Researcher: The target is a four helix bundle protein, with this sequence: MFTYSFEKLEVWVESKNFSKSIYLVTSKFPDNEKYGLISQLRRASISICSNIAEGSARNSFKDKAHFTTMAFSSAVEVLNQLIICFEIEFISENEYFKLRGDLESITNKLNALRTYQVNKSTEASK

The starting design is a 64-residue minibinder: SKEESKKILEKAVDIVDENFDDKDPIGYKELKAELKEALKEGVSPARAVAYLYIVELLAEVVNS

All structures and binding changes here are computed predictions, not laboratory measurements.

The first candidate is p.Tyr53Arg, in the binder's third helix. What happens?

Modeller: Tyr53 hydrogen-bonds to the target's Glu7 and rests against both Glu7 and Trp12. With arginine, predicted binding is stronger, and this becomes the running best. Arg53 stays against Trp12 and forms a salt bridge with Glu7, so it probably adds charge attraction while still covering the aromatic ring.

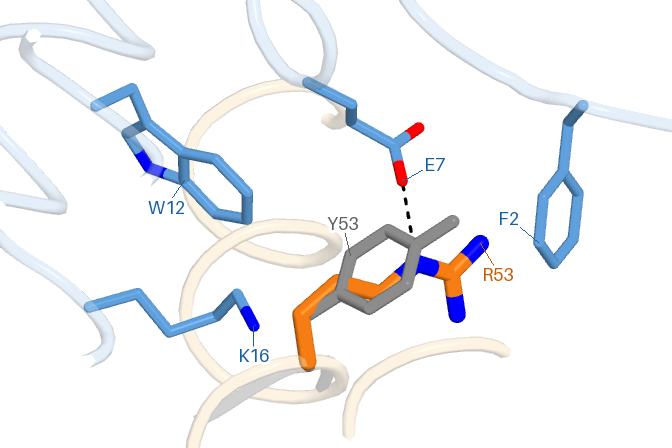
The p.Tyr53Arg substitution, with the old side chain gray, the new one orange, and target residues Phe2, Glu7, Trp12 and Lys16 blue. Each close-up shows one of several predicted models, with close polar atoms joined by dashes; the text counts only contacts that most of the models share.

Researcher: What about p.Asp17Asn, in the first helix?

Modeller: The binder's Asp17 has no lasting contact with the target. The substitution is predicted to be harmless but no real help, so the running best stands. Asn17 makes no steady contact either, which may be why losing the charge matters little, although binder Ala46 picks up target Phe6.

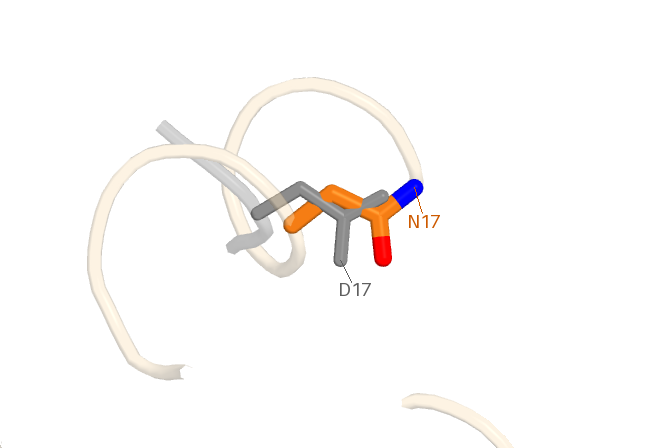
The p.Asp17Asn substitution, with no target residue near enough to draw.

Researcher: And p.Ala50Met, in the third helix?

Modeller: Ala50 sits against the target's Phe6. Predicted binding is much weaker. Methionine reaches target Phe6, Trp12, Cys49, Ser50 and Ala53, but binder Arg47 loses its hydrogen bond to target Asn51 and its packing against Glu54, while binder Tyr51 leaves target Ile46. The larger side chain seems to crowd a close fit at its neighbours' expense.

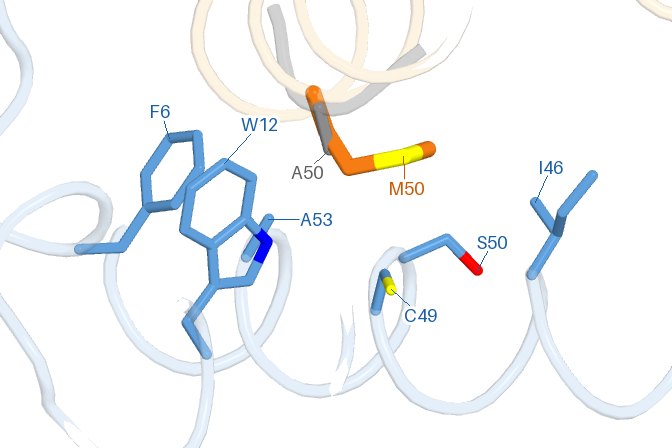
The p.Ala50Met substitution among target Phe6, Trp12, Cys49, Ser50 and Ala53.

Researcher: How does p.Ala46Gly + p.Ala50Thr fare?

Modeller: These third-helix alanines touch target Tyr4 and Phe6, respectively. The pair is predicted to be harmful. Gly46 only grazes target Phe6 and Ala53, while Thr50 hydrogen-bonds to target Trp12 and meets Cys49. Contacts appear elsewhere, including a hydrogen bond from binder Glu4 to target Tyr4, but others go, including binder Arg47's hydrogen bond to target Ser50. The helix may sit differently, through either substitution or both.

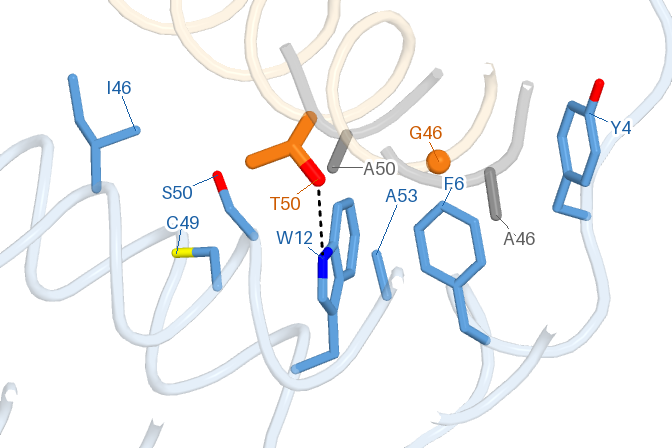
The p.Ala46Gly + p.Ala50Thr pair beside target Tyr4, Phe6, Trp12, Cys49 and Ala53.

Researcher: What does p.Asp17Asn + p.Ala46Gly do?

Modeller: Binder Asp17 has no steady partner, and Ala46 leans on target Tyr4. Predicted binding is far weaker, and the binder cannot be placed reliably. Since p.Asp17Asn alone changes little, suspicion falls on glycine, which removes a methyl group and tends to loosen helices.

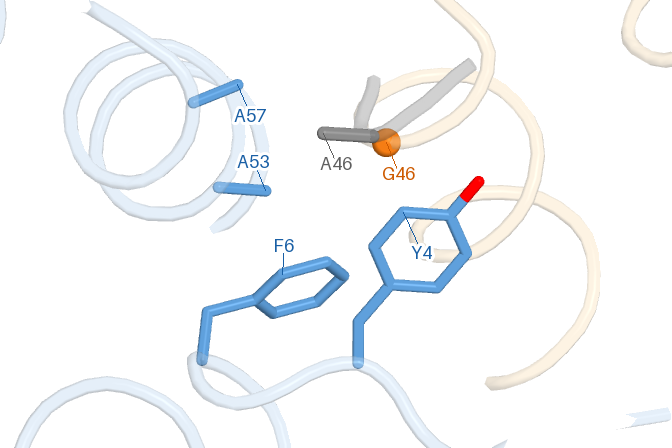
The p.Ala46Gly substitution near target Tyr4, Phe6, Ala53 and Ala57.

Researcher: Next is p.Glu30Lys + p.Ala59Leu. What is predicted?

Modeller: Glu30, in the binder's second helix, brushes target Tyr35 and Ser39; Ala59, in the third, has no regular contact. This candidate has weaker predicted binding. Lys30 lies against Ser39, and Leu59 finds no partner. A positive charge may be unwelcome near the target's Arg42 and Arg43, but the two substitutions cannot be separated here.

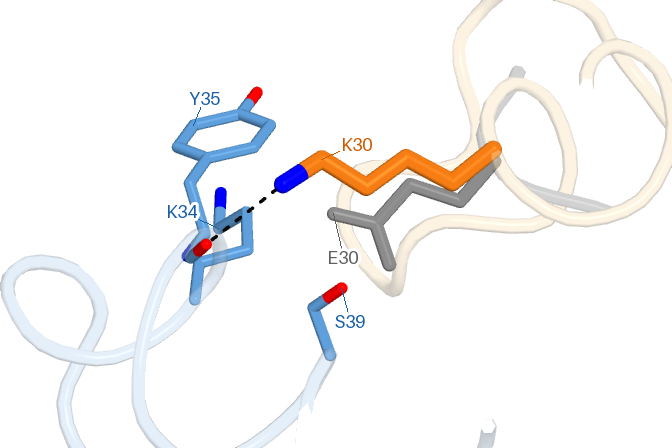
The p.Glu30Lys substitution with target Lys34, Tyr35 and Ser39.

Researcher: And p.Glu34Lys + p.Ile54Val?

Modeller: Glu34, in the binder's second helix, lightly touches target Arg43 and Ile46. Ile54, in the third, presses against target Ile46 and Cys49. Together the substitutions are predicted to be helpful, and both join Arg53 in the running best. Binder Lys34 just reaches target Ser47, while Val54 keeps Ile46 and releases Cys49. Binder Ile26 gains target Ile38, and binder Tyr51 gains target Ser50. Valine, one carbon smaller, may let the helices settle together, though this pair alone cannot assign credit.

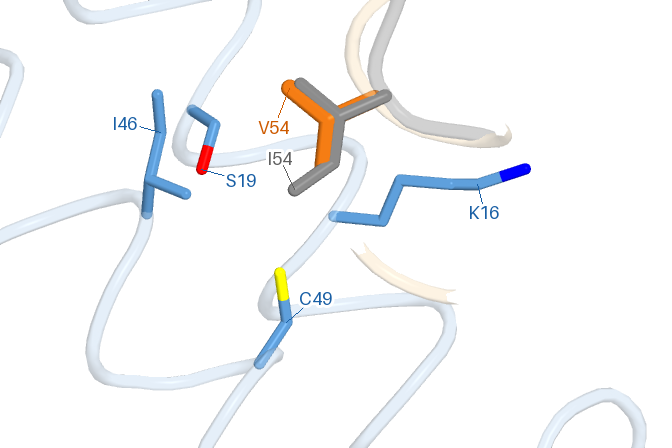
The p.Ile54Val substitution facing target Lys16, Ser19, Ile46 and Cys49.

Researcher: What if p.Val54Ile restores the isoleucine alone?

Modeller: Val54 rests on target Ile46. Predicted binding is weaker with isoleucine back. Ile54 regains target Cys49, while binder Ile26 trades the target's Ile38 for its Lys34. Because the binder keeps its own Lys34, this isolates a benefit from valine. The site apparently suits the smaller hydrophobic group, even though the larger touches more.

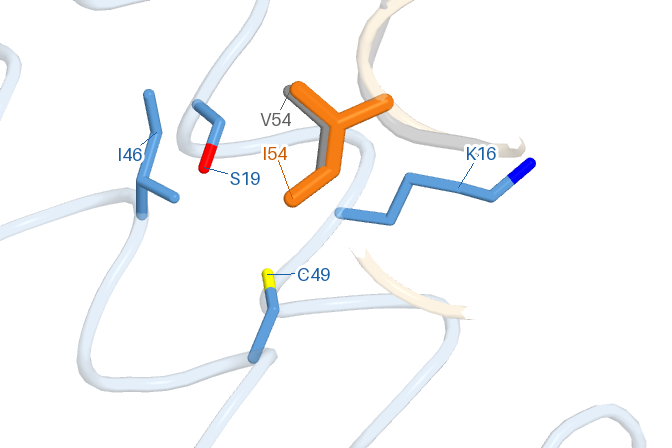
The p.Val54Ile substitution facing target Lys16, Ser19, Ile46 and Cys49.

Researcher: How about p.Glu18Asp + p.Val54Ile?

Modeller: Glu18, in the binder's first helix, has no stable target contact, and Val54 meets target Ile46. The combination is predicted to be very harmful. Ile54 again adds target Cys49, while Asp18 remains unengaged. The contacts don't explain the size of the loss, though aspartate generally supports helices less well than glutamate.

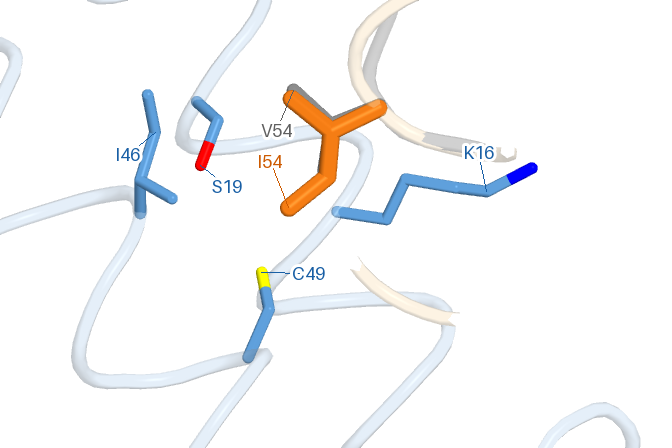
The p.Val54Ile substitution from this pair, near target Ile46 and Cys49.

Researcher: What comes of p.Tyr51Thr, in the third helix?

Modeller: Tyr51 lies across target Ile46 and Ser50. Predicted binding becomes much weaker. Threonine only skims Ser50; binder Arg47 also loses its hydrogen bond to that serine, and binder Leu58 parts from target Lys20. A short side chain probably cannot replace the ring's broad surface, and the effect spreads along the helix.

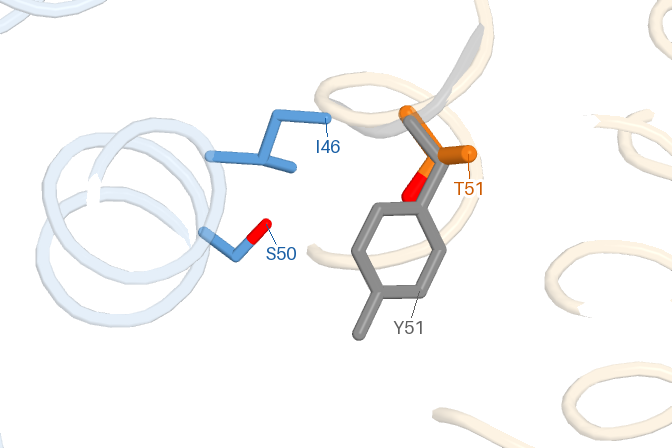
The p.Tyr51Thr substitution beside target Ile46 and Ser50.

Researcher: And p.Leu52Ile + p.Val54Ile?

Modeller: In the binder's third helix, Leu52 grazes target Met1 and Val54 contacts target Ile46. Here predicted binding is far weaker. Ile52 sits more fully against Met1, and Ile54 adds target Cys49. Isoleucine branches close to the backbone, so it may fit poorly at position 52, compounding the cost at 54.

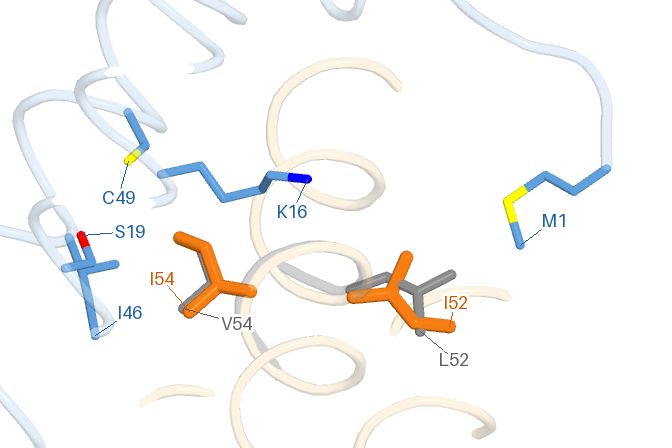
The p.Leu52Ile + p.Val54Ile pair with target Met1, Lys16, Ser19, Ile46 and Cys49.

Researcher: How does p.Asp17Asn + p.Ala46Gly behave on the current running best?

Modeller: Binder Asp17 still lacks a steady partner, and Ala46 still touches target Tyr4. The pair is again predicted to be very harmful. No dependable arrangement of the complex emerges, so the binder's Lys34 and Val54 evidently do not compensate.

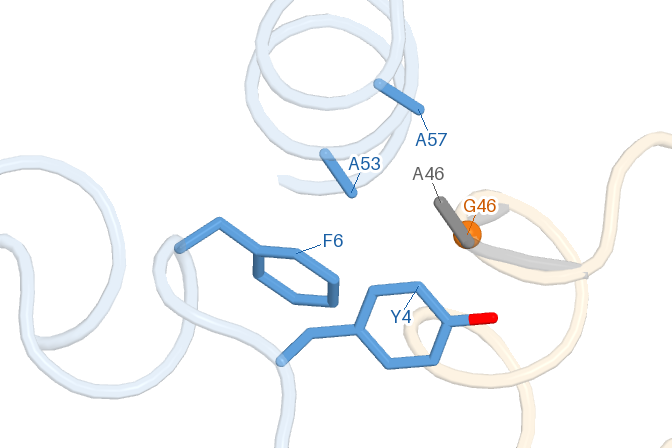
The p.Ala46Gly substitution, overlaid on the earlier design's pose, near target Tyr4, Phe6, Ala53 and Ala57.

Researcher: What about p.Glu30Pro + p.Leu52Pro?

Modeller: In the running best, Glu30 hydrogen-bonds to target Ser39 and Leu52 brushes target Met1. Predicted binding is much weaker, with the binder's position too uncertain to read contacts. Proline lacks the backbone amide hydrogen that helices rely on, so either substitution could distort the fold.

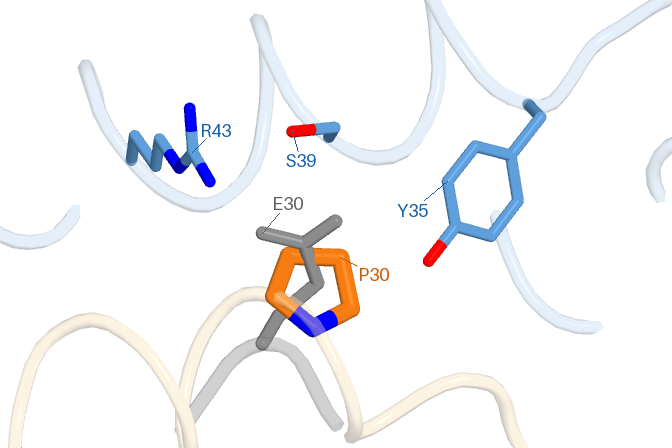
The p.Glu30Pro substitution, overlaid on the earlier design's pose, near target Tyr35, Ser39 and Arg43.

Researcher: What does p.Ala50Thr do by itself?

Modeller: Ala50 now nestles against target Phe6 and Ser50. Threonine is predicted to be very harmful. It hydrogen-bonds to target Trp12 and lies against Trp12 and Cys49 instead, while binder Ala46 gains target Ala53. As with methionine, the likely problem is bulk, which a new hydrogen bond does not offset.

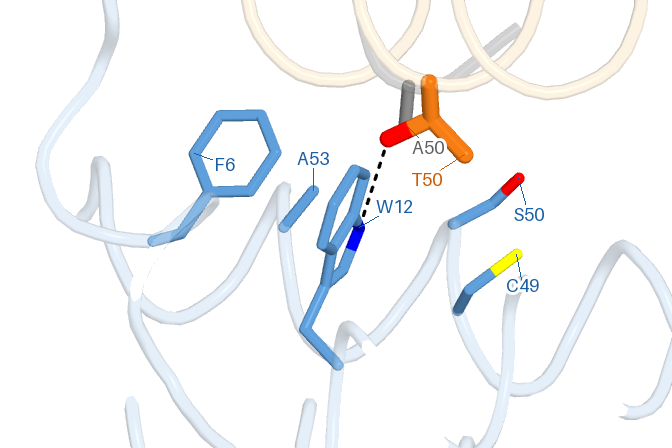
The p.Ala50Thr substitution among target Phe6, Trp12, Cys49, Ser50 and Ala53.

Researcher: And p.Asp17Asn + p.Ala50Thr?

Modeller: Binder Asp17 has no lasting contact, and Ala50 meets target Phe6 and Ser50. Once more, predicted binding is far weaker. Thr50 contacts target Trp12 and Cys49 as before and this time keeps Ser50, while additions elsewhere include binder Lys34 against target Ile46. Threonine is the probable cause, given how each substitution behaves alone.

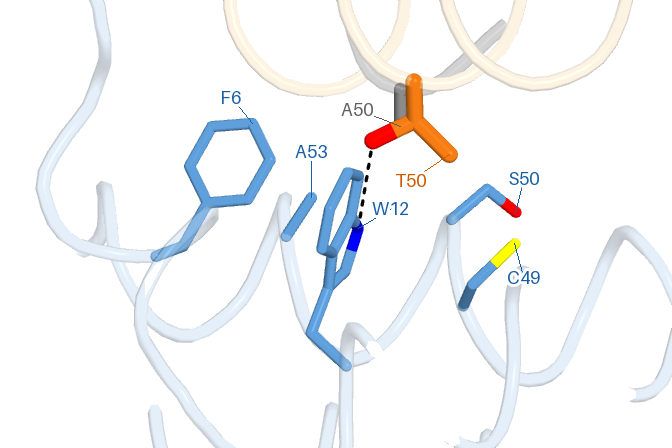
The p.Ala50Thr substitution from this pair, near target Phe6, Trp12, Cys49 and Ser50.

Researcher: What is predicted for p.Arg53Glu?

Modeller: Arg53 forms a salt bridge with target Glu7 and lies against Trp12. With glutamate, predicted binding is much weaker, and no trustworthy placement remains. Two negative charges would now face each other. That fits the series at this position: positive arginine leads, neutral tyrosine follows, and negative glutamate trails.

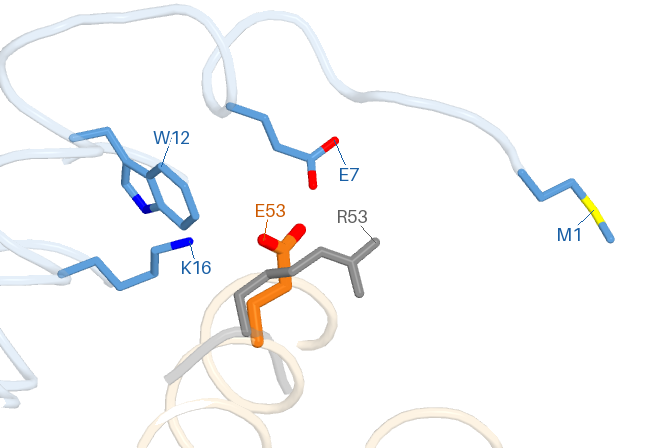
The p.Arg53Glu substitution with target Met1, Glu7, Trp12 and Lys16.

Researcher: How does p.Asp17Asn + p.Val54Ile fare?

Modeller: Binder Asp17 is unengaged, and Val54 sits on target Ile46. The pair is predicted to be harmful. Asn17 finds no partner, Ile54 adds target Cys49, and binder Ile26 loses target Ile38. This resembles p.Val54Ile alone, suggesting that isoleucine accounts for the loss.

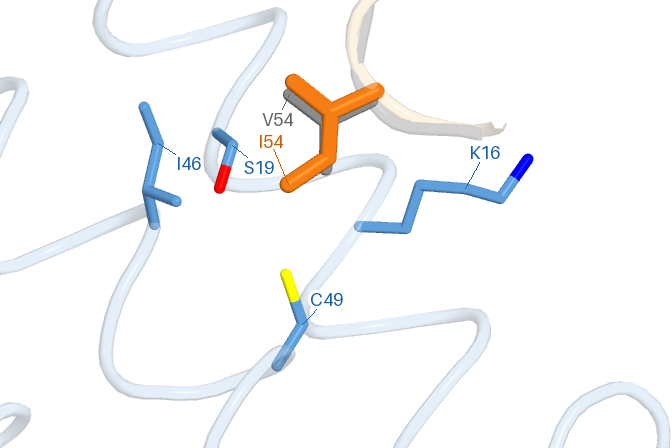
The p.Val54Ile substitution beside target Lys16, Ser19, Ile46 and Cys49.

Researcher: And p.Ala46Gly alone?

Modeller: Ala46 rests against target Tyr4. Predicted binding is far weaker, and the binder has no well-defined position. Glycine therefore suffices for the loss, perhaps through missing packing or a more flexible helix. The contacts don't explain why its pairing with p.Ala50Thr, on the earlier running best, costs less.

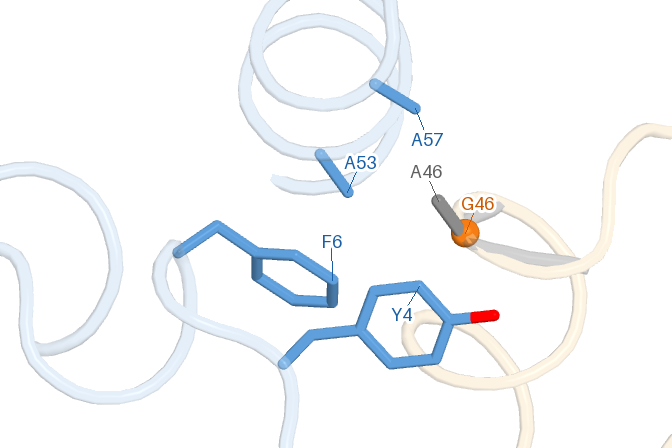
The lone p.Ala46Gly substitution, overlaid on the earlier design's pose, near target Tyr4, Phe6, Ala53 and Ala57.

Researcher: Which design is best overall?

Modeller: The one carrying p.Glu34Lys + p.Tyr53Arg + p.Ile54Val. Its predicted binding is much stronger than the starting design's, and its interface is modelled with confidence. Its sequence is: SKEESKKILEKAVDIVDENFDDKDPIGYKELKAKLKEALKEGVSPARAVAYLRVVELLAEVVNS

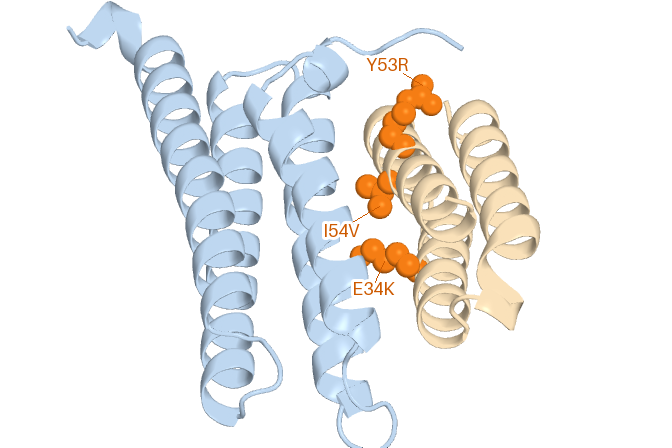
The whole final complex, with the target pale blue, the binder pale orange, and side chains that differ from the start as orange spheres.

Researcher: What does this target want from a binder?

Modeller: The predictions favor an interface carried by the binder's third helix. They prefer alanine at 46 against target Tyr4, alanine at 50 against target Phe6 and Ser50, and a broad aromatic ring at 51 across target Ile46 and Ser50. Position 53 suits a long, positive side chain beside target Glu7 and Trp12, and 54 suits compact valine against target Ile46. The binder's Lys34 has no separately established benefit.

Other modelled contacts are never varied alone. Binder Arg47 hydrogen-bonds to target Ser50 and Asn51 and pairs with Glu54, which also accepts a hydrogen bond from binder Ser44. Binder Leu57, Leu58 and Val61 cover the target's Lys16, Lys20, Tyr23 and Leu24. Binder Asp24 pairs with target Arg42, Ile26 meets target Tyr35 and Ile38, and Glu30 hydrogen-bonds to target Ser39.

In the binder, the predictions argue against glycine at 46, larger residues at 50, threonine at 51, negative charge at 53, isoleucine at 54 and, probably, prolines within the helices. They favor a close fit and complementary charge over simply touching more of the target.